The binder, a 120-residue nanobody, covers a surface of fatty acid-binding protein 1 from Eumalacostraca where a helical segment meets neighboring strands and glycine-rich loops. The patch combines hydrophobic side chains, exposed backbone and a few charged groups. All structures and effects on binding described here are computational predictions, with none measured.

Target sequence: MSIAGKYVLSGNEKYADWLSAVGIPADLAAKLEAAKPSLDVTQSGNDIVIKTTAGDKNFTNTITLGKESQATLPGGIEYTVKLTLSGTTLNGTWDFGGKTGTATVEFTADGVTQTMIYNNIASKRIYSRQ

Starting nanobody: DVQLVESGGGLVQAGGSLGLSCAASGTIAEYSWWGWYRQAPGKQREMVATSFDDGDINYADSAKGRFTISRDNAKNTVYLQMNSLKPEDTAVYYCNYGKFDEEWWMSKYWGQGTQVTVSS

This is the structural model for those sequences.
Amino acid sequence: MSIAGKYVLSGNEKYADWLSAVGIPADLAAKLEAAKPSLDVTQSGNDIVIKTTAGDKNFTNTITLGKESQATLPGGIEYTVKLTLSGTTLNGTWDFGGKTGTATVEFTADGVTQTMIYNNIASKRIYSRQ
Amino acid sequence: DVQLVESGGGLVQAGGSLGLSCAASGTIAEYSWWGWYRQAPGKQREMVATSFDDGDINYADSAKGRFTISRDNAKNTVYLQMNSLKPEDTAVYYCNYGKFDEEWWMSKYWGQGTQVTVSS
Repeated sequence: MSIAGKYVLSGNEKYADWLSAVGIPADLAAKLEAAKPSLDVTQSGNDIVIKTTAGDKNFTNTITLGKESQATLPGGIEYTVKLTLSGTTLNGTWDFGGKTGTATVEFTADGVTQTMIYNNIASKRIYSRQ
Repeated sequence: DVQLVESGGGLVQAGGSLGLSCAASGTIAEYSWWGWYRQAPGKQREMVATSFDDGDINYADSAKGRFTISRDNAKNTVYLQMNSLKPEDTAVYYCNYGKFDEEWWMSKYWGQGTQVTVSS
């Protein structure tokens, strides 16, 4: 099964809580949680390219498997990730200015689930495959 | 546009101290994040210390106990006090500044860097 595809956010869990815990002001975190970004995912070798549309903003993340990669979340929040691919699941860590946690991105026939954990907060972003 | 002005770098003997500062031009942001990063020759840029808008402060393991980040929001300035310097601390030190703009998008800015050289 290919991870390539188009996805639209259909739900989330504790994302505003996670954003607040990593240092985003609560009113901004609530606004960012309400956004419904879409993703266009392609893979070329060890590079996974994720084009994101969130409102009027468009940006691209290139994840090089096994290496630290620069990434942007909706809201312009720049951080780094280091991810590996096992089957159709990405696993690894993220780092935002020295705050760190785990990241898991699971691709299925129905969509993709991104799980970001910081301390005791396990946030989820759930996208449906288009 | 925001401009960052770093100062305080230079040559110092091992065991010595240096204080770095970085001032951001323009309007003082309601929400701001500051960081000091460094890049030694042949190495990737690494975080040294960060000061988050919520008051959290983070240090790299190599900096803990020796370096202190502080901020003065009224002056739109961040500082890094570096004590007990080692030759391994030799690097270009970069100031990093982040703020949210009116469109709820974080803008990130980097300084041009200041050289710190620690002689043995």

Numbering runs sequentially along each chain and follows no antibody scheme. At the start, binder Y31 and W33 in CDR1 lie along the target stretch from G23 to L28. CDR2 covers target F96 to K99, while CDR3 reaches target L28, K57 and the loop around G75. Each mutant is compared with the baseline, the best design so far.

The first mutant, N58D in CDR2, is expected to reduce affinity sharply. Binder N58 rests against target G98, whereas the aspartate version yields no reliable binding geometry. A negative charge may be poorly tolerated beside this loop's backbone carbonyls.

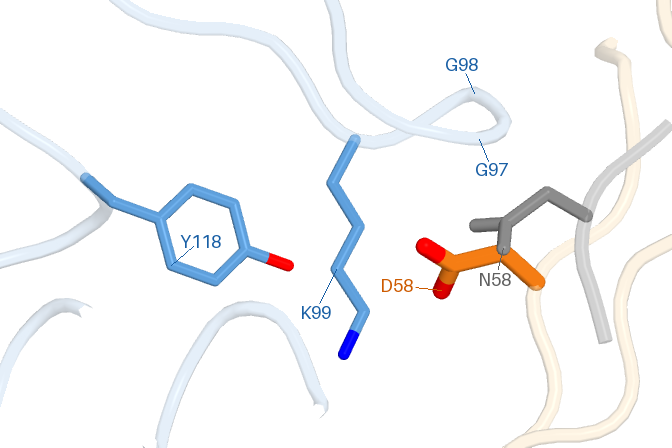
N58D near target G97, G98 and K99, with the old side chain gray, the new one orange and target residues blue. Only one of the repeated predictions is pictured each time, with dashes for its possible hydrogen bonds; a bond that most other predictions lack is treated as absent in the text.

With F52L and E103K, predicted affinity falls. Binder F52 lies against target V22, F96, G97 and K99, but the nanobody shifts and the leucine meets target I24, P25 and L28 instead. Binder position 103 goes from no stable contact to grazing target D56. Losing the ring may loosen CDR2, though the changes are not separated.

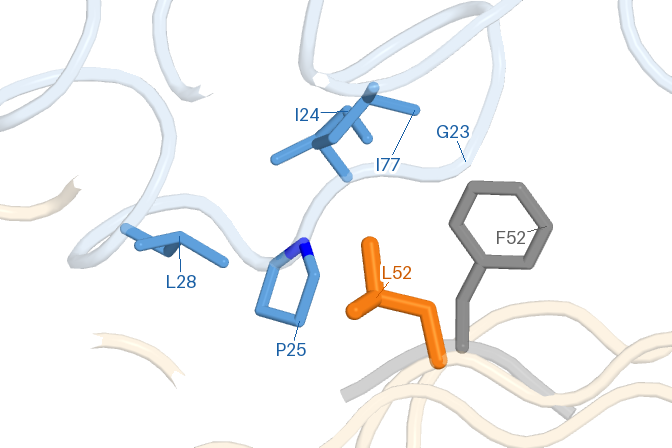
F52L near target I24, P25 and L28, with the old binder overlaid on the new pose.

The CDR3 pair W104Y and W105E is strongly disfavored by the calculation. The tyrosine keeps contact with target L28 and K31 and adds D27. The glutamate forms a salt bridge to target K57 but gives up the tryptophan's packing against F59, P74 and G76, and the binder moves. An ion pair seems a poor substitute for a broad aromatic face.

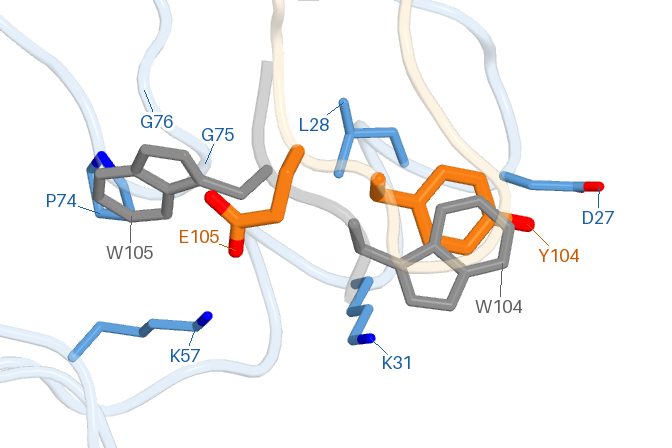
W104Y and W105E with target L28, K31, K57 and G75.

For E30K with N58A, the predicted effect is positive. Binder position 30, previously without a steady partner, now brushes target D27, and the alanine preserves the contact with target G98. Binder M47 gains target G97, while binder D54 loses its salt bridge to target K99. Better charge matching or a closer fit to the loop could be responsible. Both changes enter the baseline.

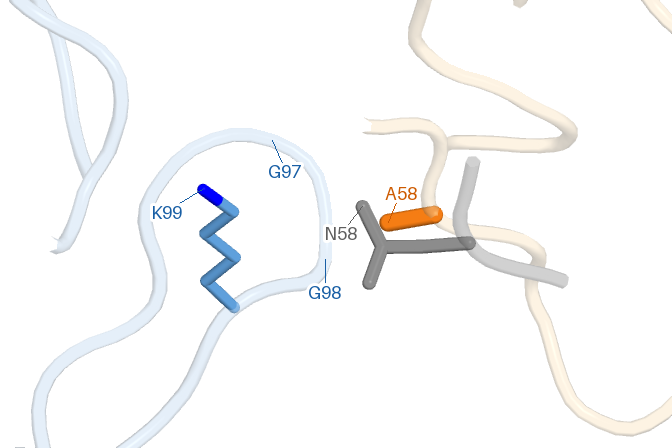
N58A beside target G97, G98 and K99.

Combining F52L with K108G makes predicted affinity fall steeply. In the baseline, binder F52 contacts target F96, G97 and K99, and binder K108 touches target E78. The mutant cannot be placed with confidence, perhaps because two separate supports are weakened at once.

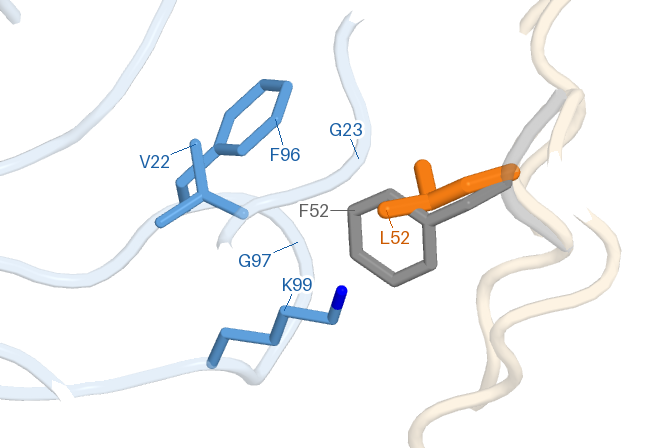
F52L overlaid on the earlier design's pose, near target V22, F96, G97 and K99.

D54H is expected to reduce affinity. The aspartate only skims target S20 and G23, whereas the histidine leans on target P25. Binder F52 meanwhile trades target F96 for G23, suggesting that the new contact draws CDR2 out of place.

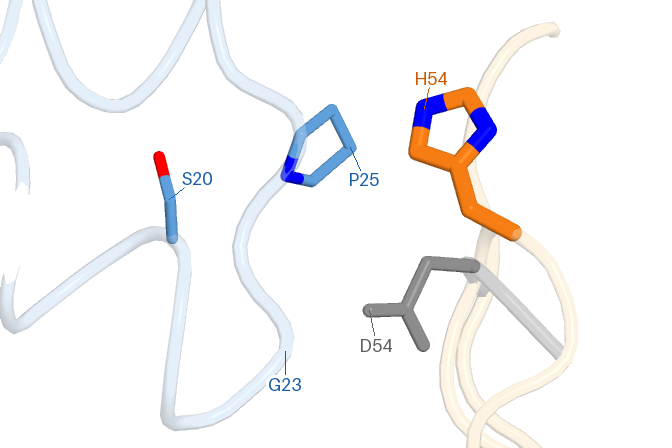
D54H with target S20, G23 and P25.

T50I has a large negative predicted effect. Binder T50 sits against target G97 and hydrogen-bonds to its backbone. Isoleucine, which has no hydroxyl, contacts target F96 instead, and the nanobody repositions. The hydrogen bond probably helps align CDR2 with this loop.

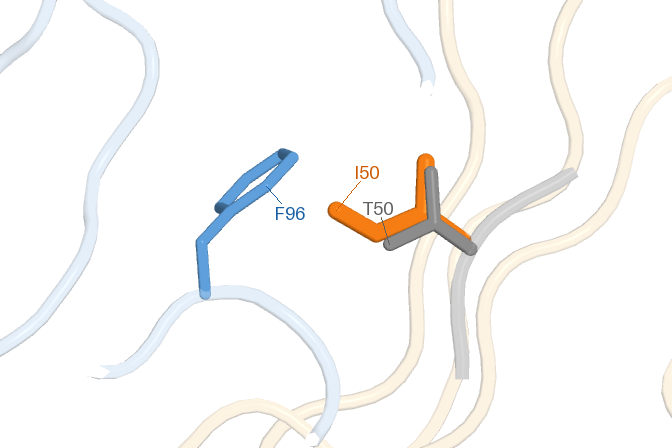
T50I beside target F96, with the old binder overlaid on the new pose.

The calculation disfavors K30S with A58V. The serine loses the lysine's light contact with target D27, and the valine reaches target K99 as well as G98. Binder Y31 also loses its hydrogen bond to target D27. The cost could come from the missing charge, the branched side chain or both.

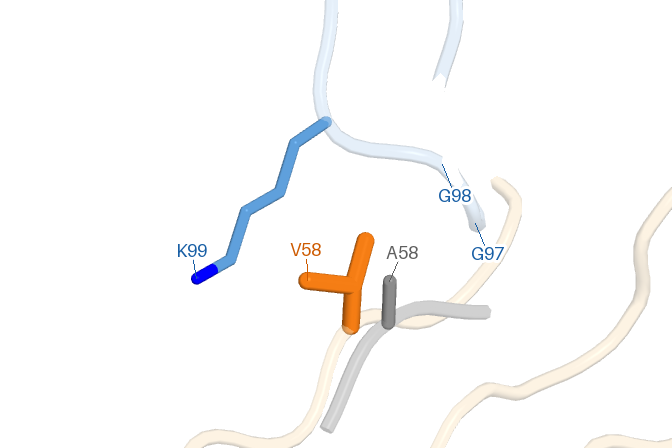
A58V beside target G97, G98 and K99.

Y31K together with F100L is expected to reduce affinity greatly. Binder Y31 engages target P25, D27 and L28, and binder F100 also lies against L28. Neither replacement holds a stable contact, and the binding geometry changes. One or both rings likely help seat the nanobody on the helical segment.

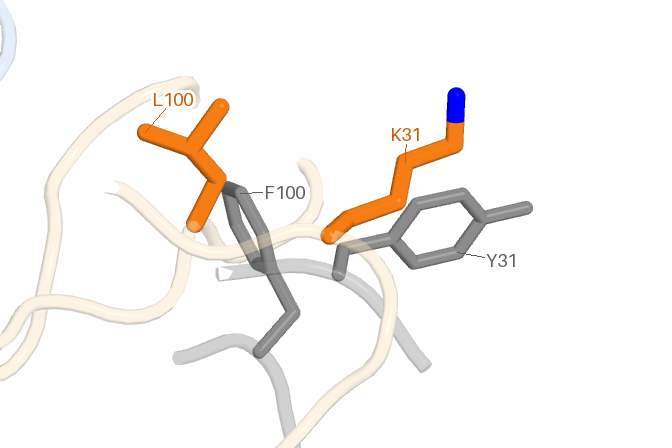
Y31K and F100L, with the old binder overlaid on the new pose and no target residue close enough to draw.

When the binder receives D53S and G98R, predicted affinity rises. Binder D53 only grazes target G23 and P25, but serine hydrogen-bonds to the G23 backbone, a role that binder W33 gives up. Where binder G98 has no steady contact, arginine bonds to the backbone of target E78 and lies against target F96. Binder K108 also gains a salt bridge to E78. Either change may help by pairing with exposed backbone, and both are carried forward.

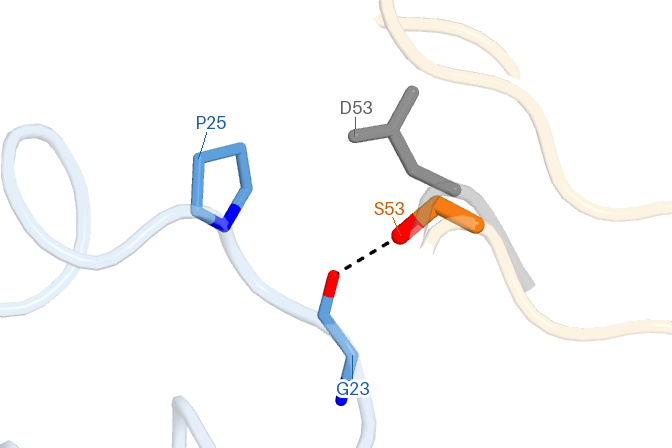
D53S with target G23 and P25.

The predicted effect of F100W with W104G is strongly negative. The larger ring at binder position 100 keeps target I24 and L28 and adds I77. Glycine merely brushes target L28 and G75, where W104 had rested firmly on L28. Binder F52 and R98 both lose target F96. This pair alone cannot show which change matters.

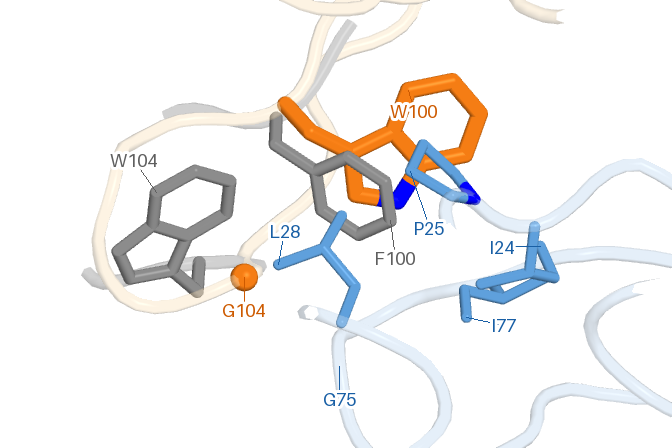
F100W and W104G among target I24, L28, G75 and I77.

W104G on its own also lowers predicted affinity sharply. Packing against target L28 gives way to glancing contacts with L28, L32, G75 and I77, and binder E103 loses a salt bridge to target K57. Removing this tryptophan is enough for a large penalty, possibly because it both covers the leucine and shapes CDR3.

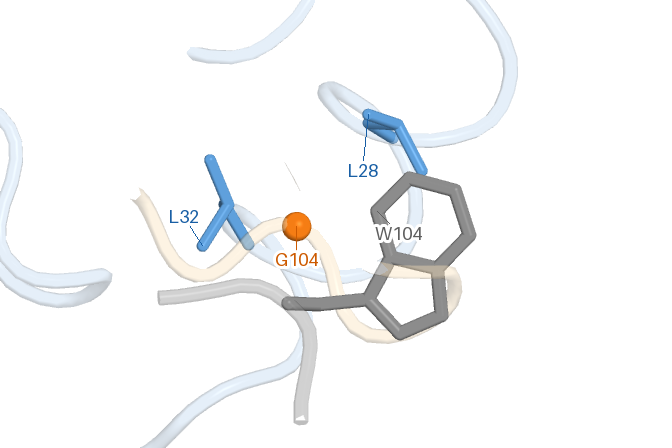
W104G near target L28 and L32.

F52N with D54Q is heavily disfavored by the calculation. Asparagine abandons the ring's contacts with target V22, F96, G97 and K99 and scarcely reaches G23. Glutamine stays peripheral, like the aspartate before it. The lost hydrophobic packing is the likelier cause, although it is not isolated.

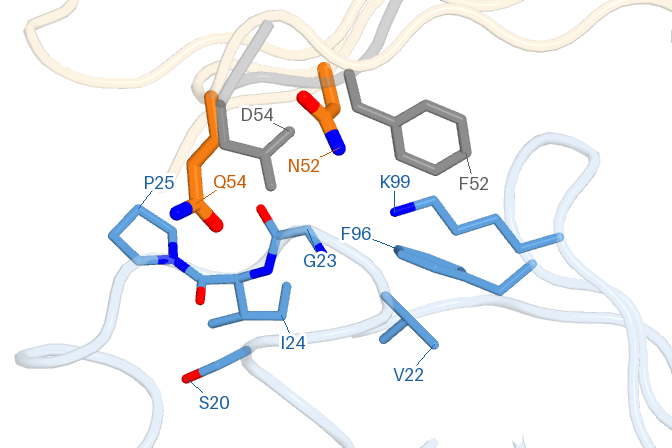
F52N and D54Q with target V22, G23, P25, F96 and K99.

With F100W alone, predicted affinity falls. Tryptophan retains target I24 and L28 and adds P25 and I77, yet binder F52 loses target V22 and F96, and binder R98 also loses F96. The extra bulk appears to gain local contact at the expense of the fit elsewhere.

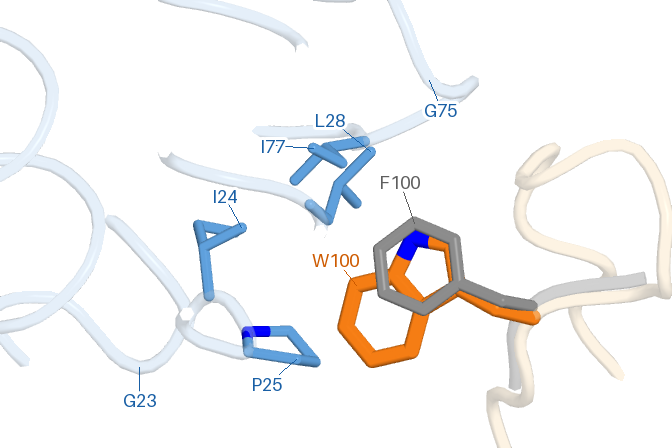
F100W among target I24, P25, L28 and I77.

S107H is expected to enhance affinity. Neither serine nor histidine makes a stable target contact at this CDR3 position, so the contacts do not explain the gain. The change joins the baseline.

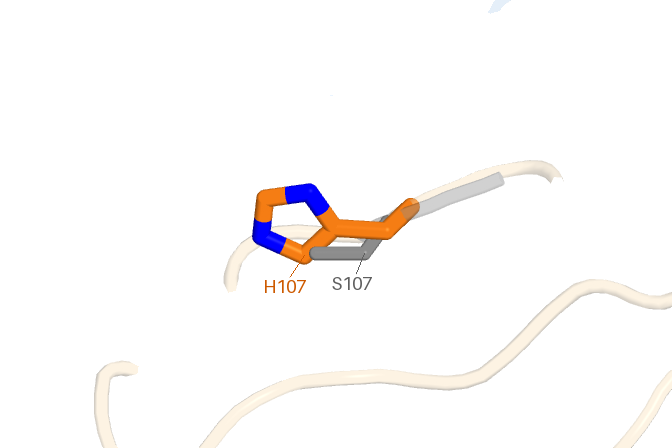
S107H, with no target residue close enough to draw.

For F52W, the predicted effect is large and negative. Tryptophan keeps target V22, F96, G97 and K99 and adds G23. However, binder W33 loses its packing against target G23 and F96, and its hydrogen bond moves from the backbone of target V22 to that of G23. The bigger ring may crowd this neighbor.

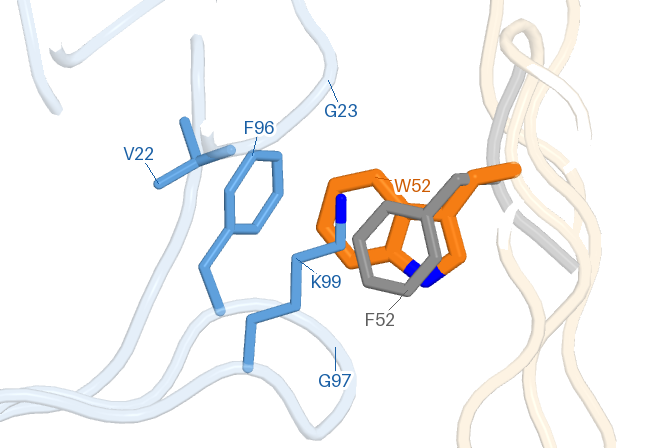
F52W with target V22, G23, F96, G97 and K99.

The best design overall carries E30K, D53S, N58A, G98R and S107H. Its predicted affinity is far above that of the starting nanobody, and its interface is modelled with confidence.

Final sequence: DVQLVESGGGLVQAGGSLGLSCAASGTIAKYSWWGWYRQAPGKQREMVATSFSDGDIAYADSAKGRFTISRDNAKNTVYLQMNSLKPEDTAVYYCNYRKFDEEWWMHKYWGQGTQVTVSS

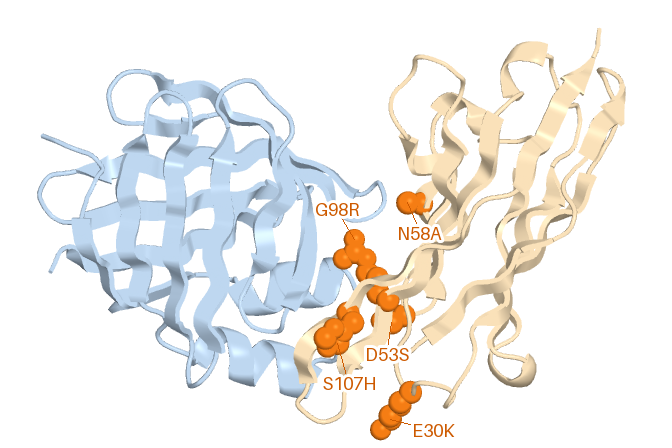
The final complex, with the target pale blue, the binder pale orange and side chains that differ from the start as orange spheres.

Against this target, the predictions favor aromatic side chains sized to each hydrophobic patch. Binder F52 fits against target V22 and F96, alongside binder W33. Binder F100 covers target I24 and L28, binder W104 also covers L28, and binder W105 spans target K57, F59, G75 and G76. Phenylalanine is preferred over tryptophan at both 52 and 100. Support for binder Y31 and W105 comes only from paired changes.

Around these rings, the favored design pairs with exposed backbone: binder T50 with target G97, binder S53 with target G23, binder R98 with target E78, and the main chain of binder M106 with target G75. It keeps a small, neutral alanine at binder position 58, and binder D56, E103 and K108 form salt bridges to target K99, K57 and E78, respectively. Histidine is favored at binder position 107 without an evident contact.

In the binder, the predictions argue against aspartate at 58, histidine at 54, isoleucine in place of the hydroxyl-bearing T50, and exchanging the interface rings for small or charged side chains. Added bulk is also disfavored where its new contacts come with the loss of packing on target F96.